Tuning a nanobody against Telomeric repeat-binding factor 2-interacting protein 1

This site asks a binder to cover greasy side chains while satisfying the polar ones among them. On the target, Telomeric repeat-binding factor 2-interacting protein 1 from Anoplura, helical L23, V27 and V30 lie near acidic E24 and polar N31, with Y80, K81 and I82 in an adjoining loop. All structures and binding outcomes here are computed, not measured.

Target sequence: MNSNQNIKSKREEEKEISKGYTLEEDVAIVNYITDKKRYLHASGIQVWKNAEKIKICPGRSYLSMKERYRKTILKNIKSYKIDKNLICKILEFQRATQAGKRIIRLKELQS

Starting nanobody: DVQLQASGGGSVQAGGSLRLSCVASQNDISNYVMGWYRQVPGSQRERVALILNGVINYAGSVEGRFTISRDNAKNSIYLQMNNLKPEDSAVYYCRAARGRVYWGQGTQVTVSS

This is the structural model for those sequences.
Amino acid sequence: MNSNQNIKSKREEEKEISKGYTLEEDVAIVNYITDKKRYLHASGIQVWKNAEKIKICPGRSYLSMKERYRKTILKNIKSYKIDKNLICKILEFQRATQAGKRIIRLKELQS
Amino acid sequence: DVQLQASGGGSVQAGGSLRLSCVASQNDISNYVMGWYRQVPGSQRERVALILNGVINYAGSVEGRFTISRDNAKNSIYLQMNNLKPEDSAVYYCRAARGRVYWGQGTQVTVSS
């Protein structure tokens, strides 16, 4: 009983550690995408492969960082104390990217 | 390795101000996520503020009262603490992180009511 419970608890703890992003990791992602206007390329994969190569978040895959940005960081981007004009540009680009995807889908349905 | 020396702690009455300093040596800190953490006895260290370049994040309990800043020429970060409250009393630690984590020695802040 005890040894099986200990093994299970240890595995569960390891999963939680490996999945959860820290605030330091989120800050590193925000810094990365705001530098050199990388937010203009954040819907693609190459900017994130570079993020992985230079290890802005050691141990995180490029796909994991892209998903963290898209699902969590962007929704909370106003909570970071960065230039308000830069926040506006990030959000405007995100809206334009989503609008472009809608237009492409409509064209595909009409063809 | 990064070596961190924190200073500026002390005793102050509630509503007062203190300024903490942290000087790094041996490595340039410009690529590190720098920050201040604090700890009361019997508790885990808690984040107070983080900074990397122009990106800053505060704990909600200190936002509007504390200001983190960075001076790369002096290889230092600072924490300006205004409108201090008794619950801000803690040992404050400077932290540098880039894959590995480095801690400074703590500096005691005591706020009396």

Numbering is sequential along each chain, with no antibody scheme. Substitutions are always in the nanobody, and each step is compared with the reference, the best design so far.

1. Q: What does G54W do in CDR2, where glycine only grazes target K81 and I82? A: It is predicted to strengthen binding greatly and becomes the reference. The tryptophan hydrogen-bonds to target T34 and rests against D35, while binder R98 gains a hydrogen bond to the backbone of target I54. The indole probably helps by offering both a broad surface and a donor.

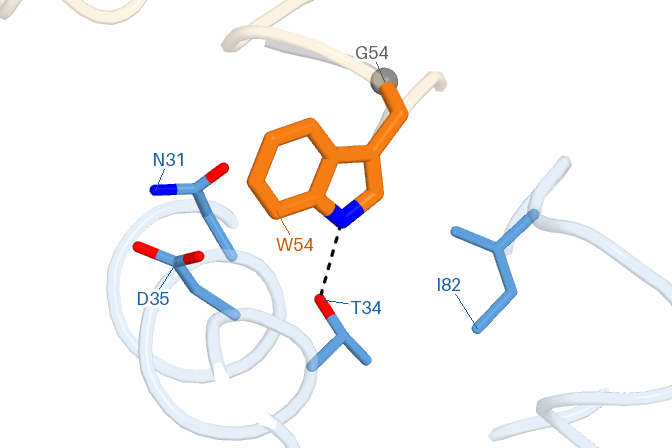
G54W near target N31, T34, D35 and I82, with the old binder overlaid on the new pose (old side chain gray, new orange, target blue). Each close-up shows one of several predicted models, with close polar atoms joined by dashes; the text goes by what most predictions agree on, which may be fewer bonds.

2. Q: CDR2's N53 lies against target N31 and hydrogen-bonds to it, so how does N53L fare? A: Predicted binding weakens sharply, and the nanobody cannot be placed reliably. Leucine is similar in size but cannot supply that hydrogen bond, a likely cause.

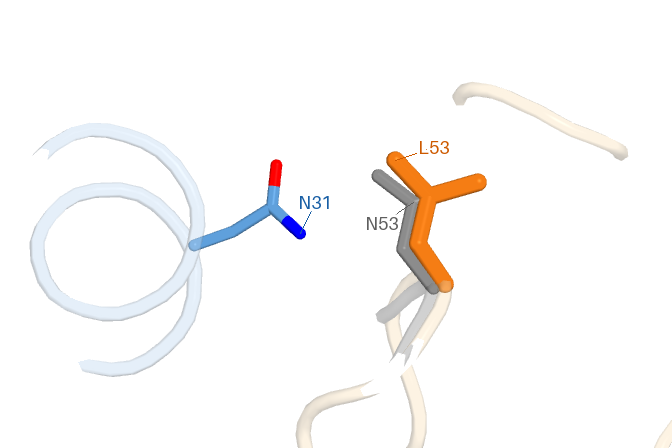
N53L beside target N31.

3. Q: What about W54D/I56T/V101I, when W54 meets target T34 and D35, I56 pairs backbones with target K81, and CDR3's V101 skims target E14? A: The trio is predicted to weaken binding severely. No dependable pose emerges, and the effects cannot be separated.

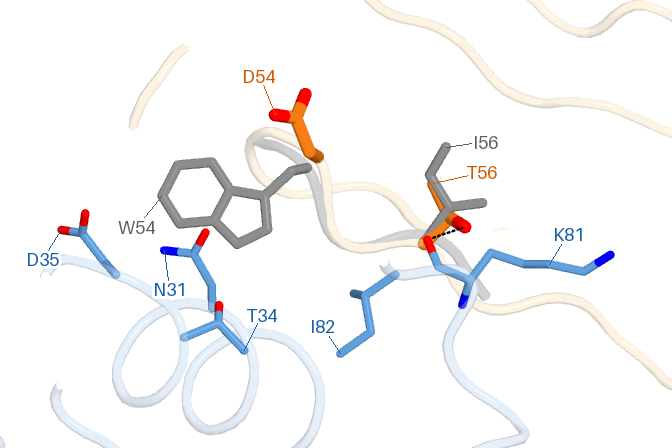
W54D and I56T with target N31, T34, D35, K81 and I82.

4. Q: And W54D alone, replacing the ring that meets target T34 and D35? A: Binding is again predicted to be far weaker. Aspartate merely brushes target K81 and I82, and binder A97 leaves target E24. Losing the ring's contacts probably hurts, and an acid near D35 may add repulsion.

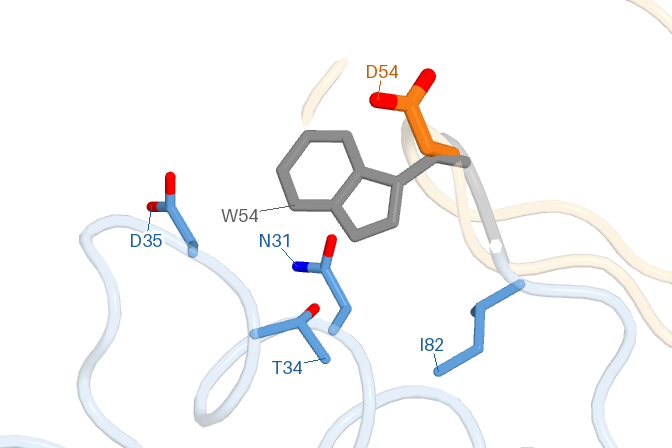
W54D with target N31, T34, D35 and I82.

5. Q: How does L52V/I56F/V101A fare, given CDR2's L52 against target A28 and N31, I56 paired with target K81, and V101 skimming target E14? A: A large predicted weakening follows. V52 touches target V27 and N31, A101 has no lasting partner, and F56 still touches K81 but lacks the backbone hydrogen bond. That loss may matter, though no substitution is isolated.

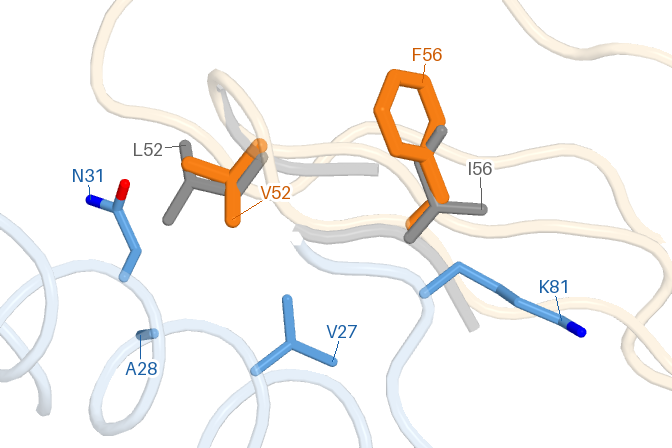
L52V and I56F with target V27, A28, N31 and K81.

6. Q: What follows from W54S/A97V/R100S, where W54 meets target T34 and D35, CDR3's A97 touches target E24, and R100 has no steady partner? A: The set is predicted to weaken binding. The pose shifts, V97 keeps the E24 contact, S100 stays unengaged, and S54 only grazes target K81 and I82. Losing the indole is a plausible cause, but not a proven one.

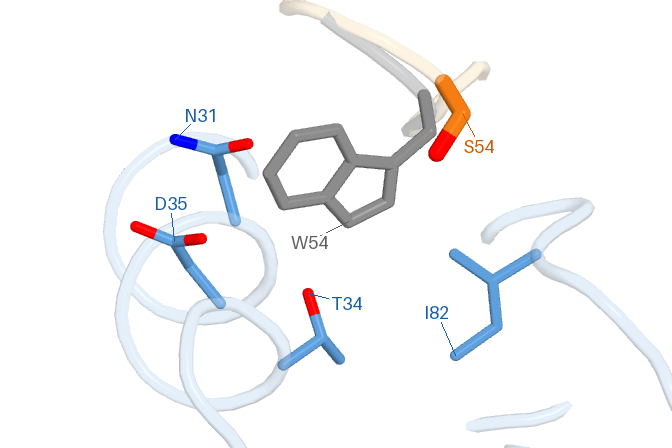
W54S with target N31, T34, D35 and I82.

7. Q: What does L52W do where leucine lies against target A28 and N31? A: It is predicted to weaken binding heavily, leaving the pose uncertain. The space beside the helix may be too tight for an indole.

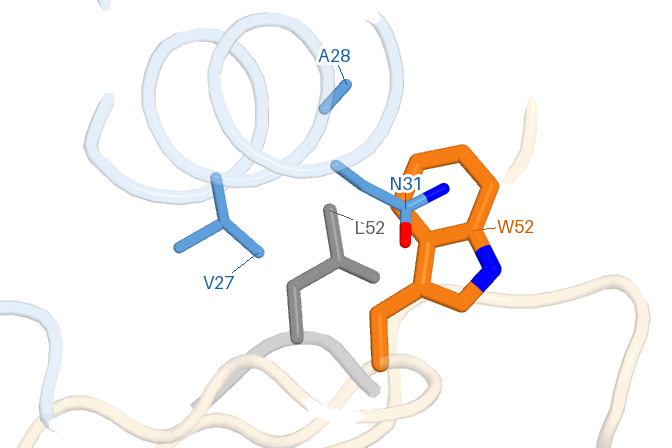
L52W with target V27, A28 and N31.

8. Q: CDR1's V33 touches target E24 and V27, so what comes of V33I? A: Binding is predicted to strengthen, making this the reference. I33 keeps only E24, but binder L52 reaches target V27, N57 reaches L23, and I56 gains a backbone hydrogen bond with Y80. Binder V55, A97 and R98 lose contacts with target I82, E24 and I54, respectively. The benefit may come from CDR2 resettling.

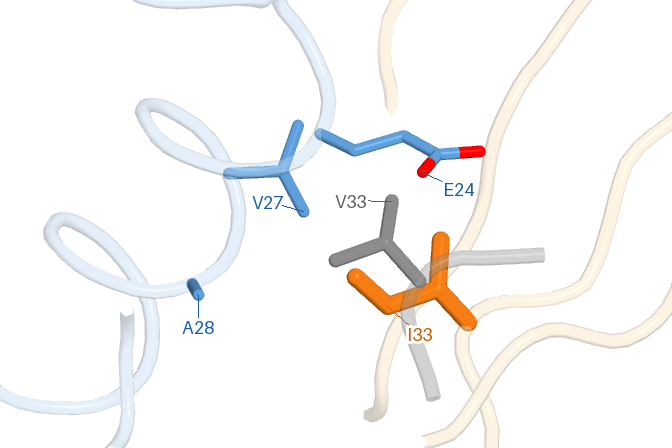
V33I with target E24, V27 and A28.

9. Q: With I33 in place, how does W54D fare in giving up the ring against target T34 and D35? A: Predicted binding weakens drastically. Aspartate makes only glancing contact with target Y80, K81 and I82, again apparently unable to stand in for the indole.

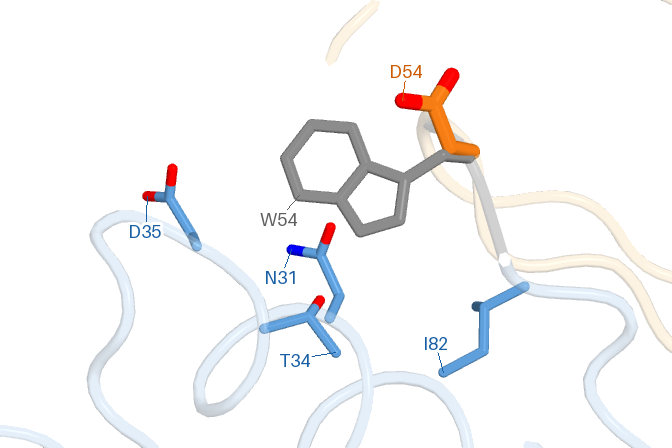
W54D in the I33 design, with target N31, T34, D35 and I82.

10. Q: What happens with N57L in CDR2, where asparagine touches target L23 and hydrogen-bonds to the S79 backbone? A: It is predicted to weaken binding. Leucine touches target L23, V27, S79 and Y80, and binder V55 trades Y80 for I82. However, the hydrogen bond to S79 goes, as does binder I56's to Y80, and the added grease seemingly cannot compensate.

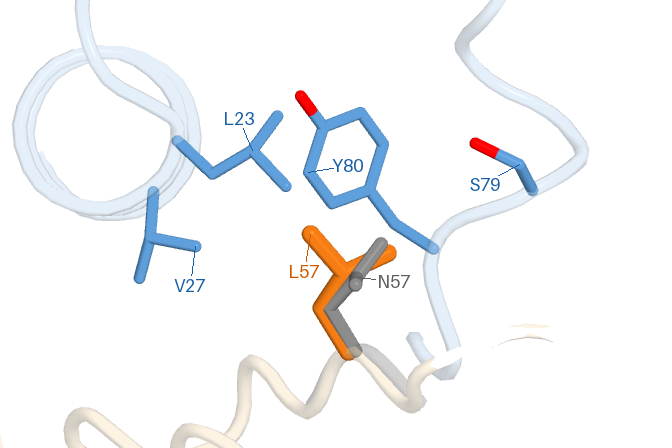
N57L with target L23, V27, S79 and Y80.

11. Q: What does N53D make of the hydrogen bond and close contact with target N31? A: The change is predicted to weaken binding greatly. Both interactions persist, so contacts do not explain it. Partly burying a charge could be the cost.

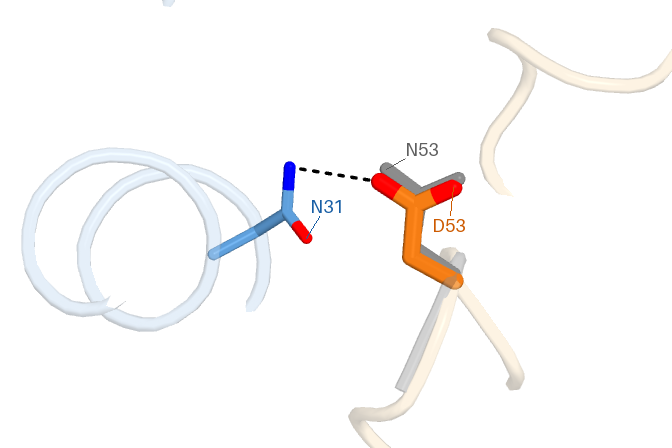
N53D beside target N31.

12. Q: CDR3's R95 forms a salt bridge with target E24, so where does R95Y lead? A: To much weaker predicted binding. Tyrosine touches E24 and hydrogen-bonds to it. The charge pair is gone, but the rigid ring may also simply fit badly.

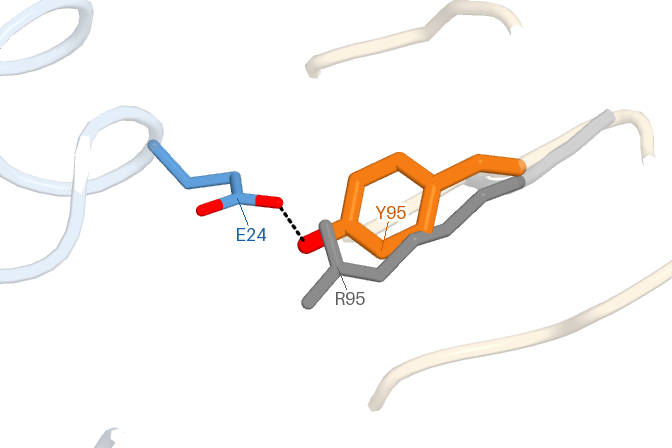
R95Y at target E24, with the old binder overlaid on the new pose.

13. Q: What about L50F/W54L/R95Y, when CDR2's L50 touches target L23 and E24, W54 meets T34 and D35, and R95 pairs with E24? A: The combination is predicted to weaken binding steeply and yields no trustworthy pose. R95Y was costly alone, so the roles of the other two remain unclear.

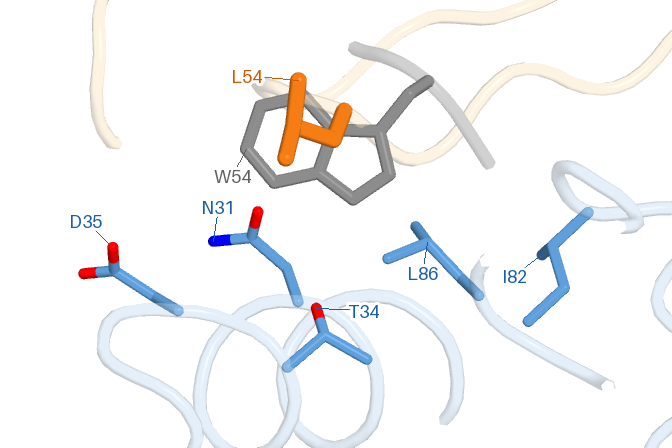
W54L with target N31, T34, D35, I82 and L86.

14. Q: How does L52G fare, with leucine now against target V27 and N31? A: Predicted binding weakens. Glycine hardly reaches N31, binder I33 moves from target E24 to V27, A28 and N31, L50 leaves target L23, and N53 loses its hydrogen bond. A side chain at 52 probably keeps its neighbours in position.

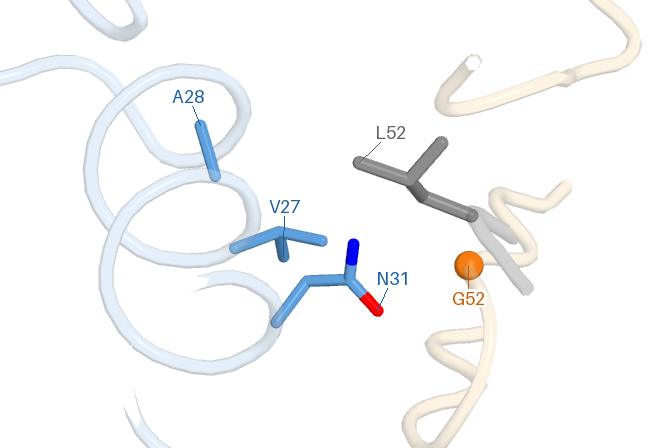
L52G with target V27, A28 and N31.

15. Q: What comes of I29V/I33V/R95K, where CDR1's I29 has no steady partner, I33 touches target E24, and R95 salt-bridges to it? A: Together they are predicted to strengthen binding, and they become the reference. V29 stays unengaged, V33 covers target E24, V27 and A28, and K95 lies along E24 while keeping the salt bridge. Binder L50, V55 and N57 gain target V27, I82 and Y80, respectively, while step 8's added contacts vanish. The fit around E24 may be better, but no single substitution can be credited.

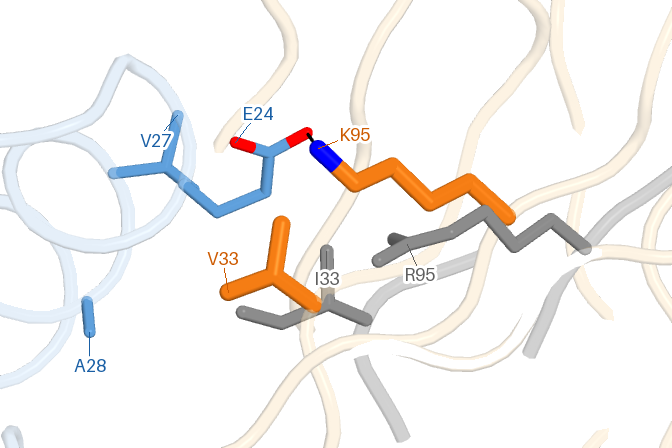
I33V and R95K with target E24, V27 and A28.

16. Q: CDR2's V55 nestles among target V27, V30, N31 and I82, so what does V55I do? A: It is predicted to weaken binding. Isoleucine keeps all but I82, and binder V33 loses target A28. The extra carbon may overfill a snug space.

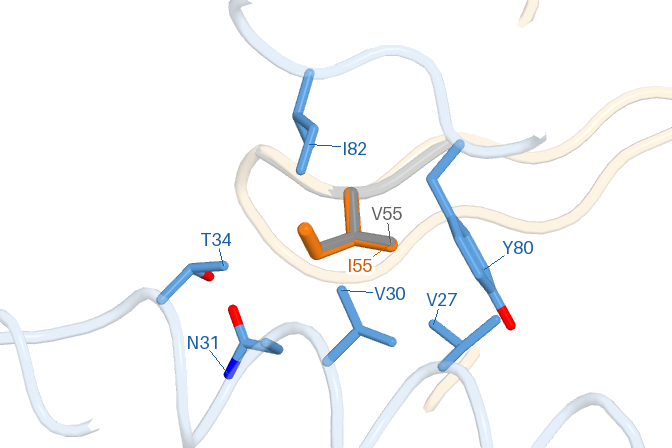
V55I with target V27, V30, N31, T34, Y80 and I82, the old binder overlaid on the new pose.

17. Q: What does L52Q do where leucine again touches target A28 and N31? A: Predicted binding is about unchanged, so the reference stays. Glutamine keeps N31, binder I56 regains its backbone bond with target Y80, and N57 loses contact with Y80. Size may count for more than greasiness here.

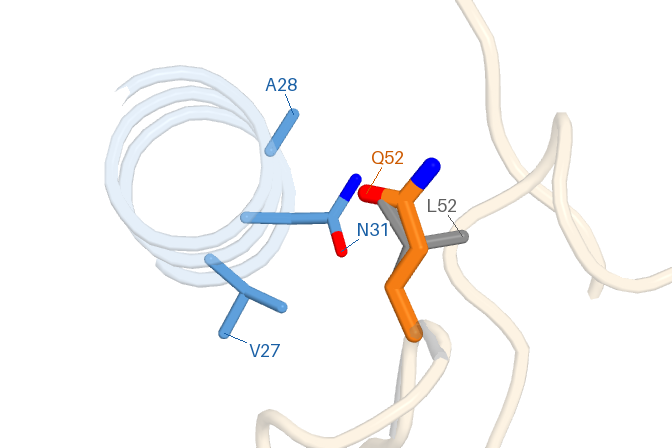
L52Q with target V27, A28 and N31.

18. Q: K95 lies along target E24 in a salt bridge, so how does K95Q fare? A: It leaves predicted binding much the same, and the reference stands. Glutamine touches and hydrogen-bonds to E24, while binder V33 loses target A28. Considering tyrosine's result, a flexible donor seems to matter more than charge.

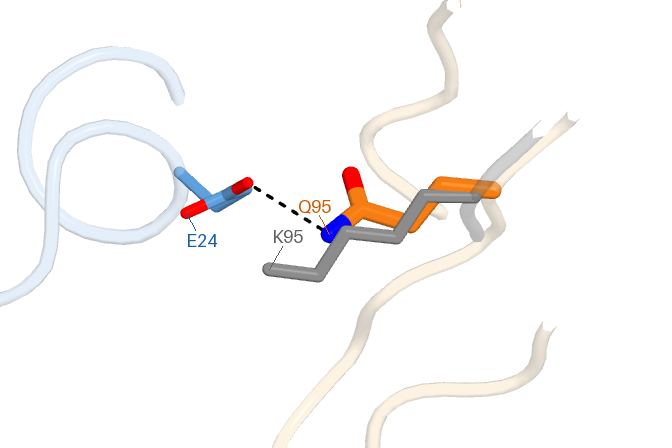
K95Q at target E24.

The best design comes from step 15 and differs from the start by I29V/G54W/R95K. Its interface is modelled with confidence, and its predicted binding is far stronger than the starting nanobody's.

Final nanobody: DVQLQASGGGSVQAGGSLRLSCVASQNDVSNYVMGWYRQVPGSQRERVALILNWVINYAGSVEGRFTISRDNAKNSIYLQMNNLKPEDSAVYYCKAARGRVYWGQGTQVTVSS

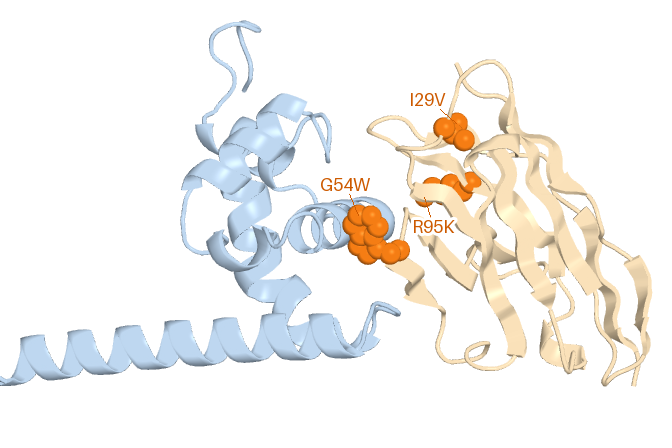
The final complex, target pale blue and binder pale orange, with side chains that differ from the start as orange spheres.

What does this target want? The predictions favor an interface carried largely by CDR2: tryptophan at binder position 54 against target T34 and D35, a neutral amide at 53 facing N31, and compact valine at 55 beside V27 and V30. Position 52 suits a medium side chain, leucine or glutamine. Along the target's S79 to K81 stretch, they favor asparagine at 57 and keeping I56 with its backbone pairing. Target E24 is best met by a flexible donor at 95, such as lysine or glutamine, with valine or isoleucine at 33 depending on the surrounding residues.

The predictions disfavor aspartate at 53 or 54, leucine at 53 or 57, tryptophan or glycine at 52, isoleucine at 55, and tyrosine at 95.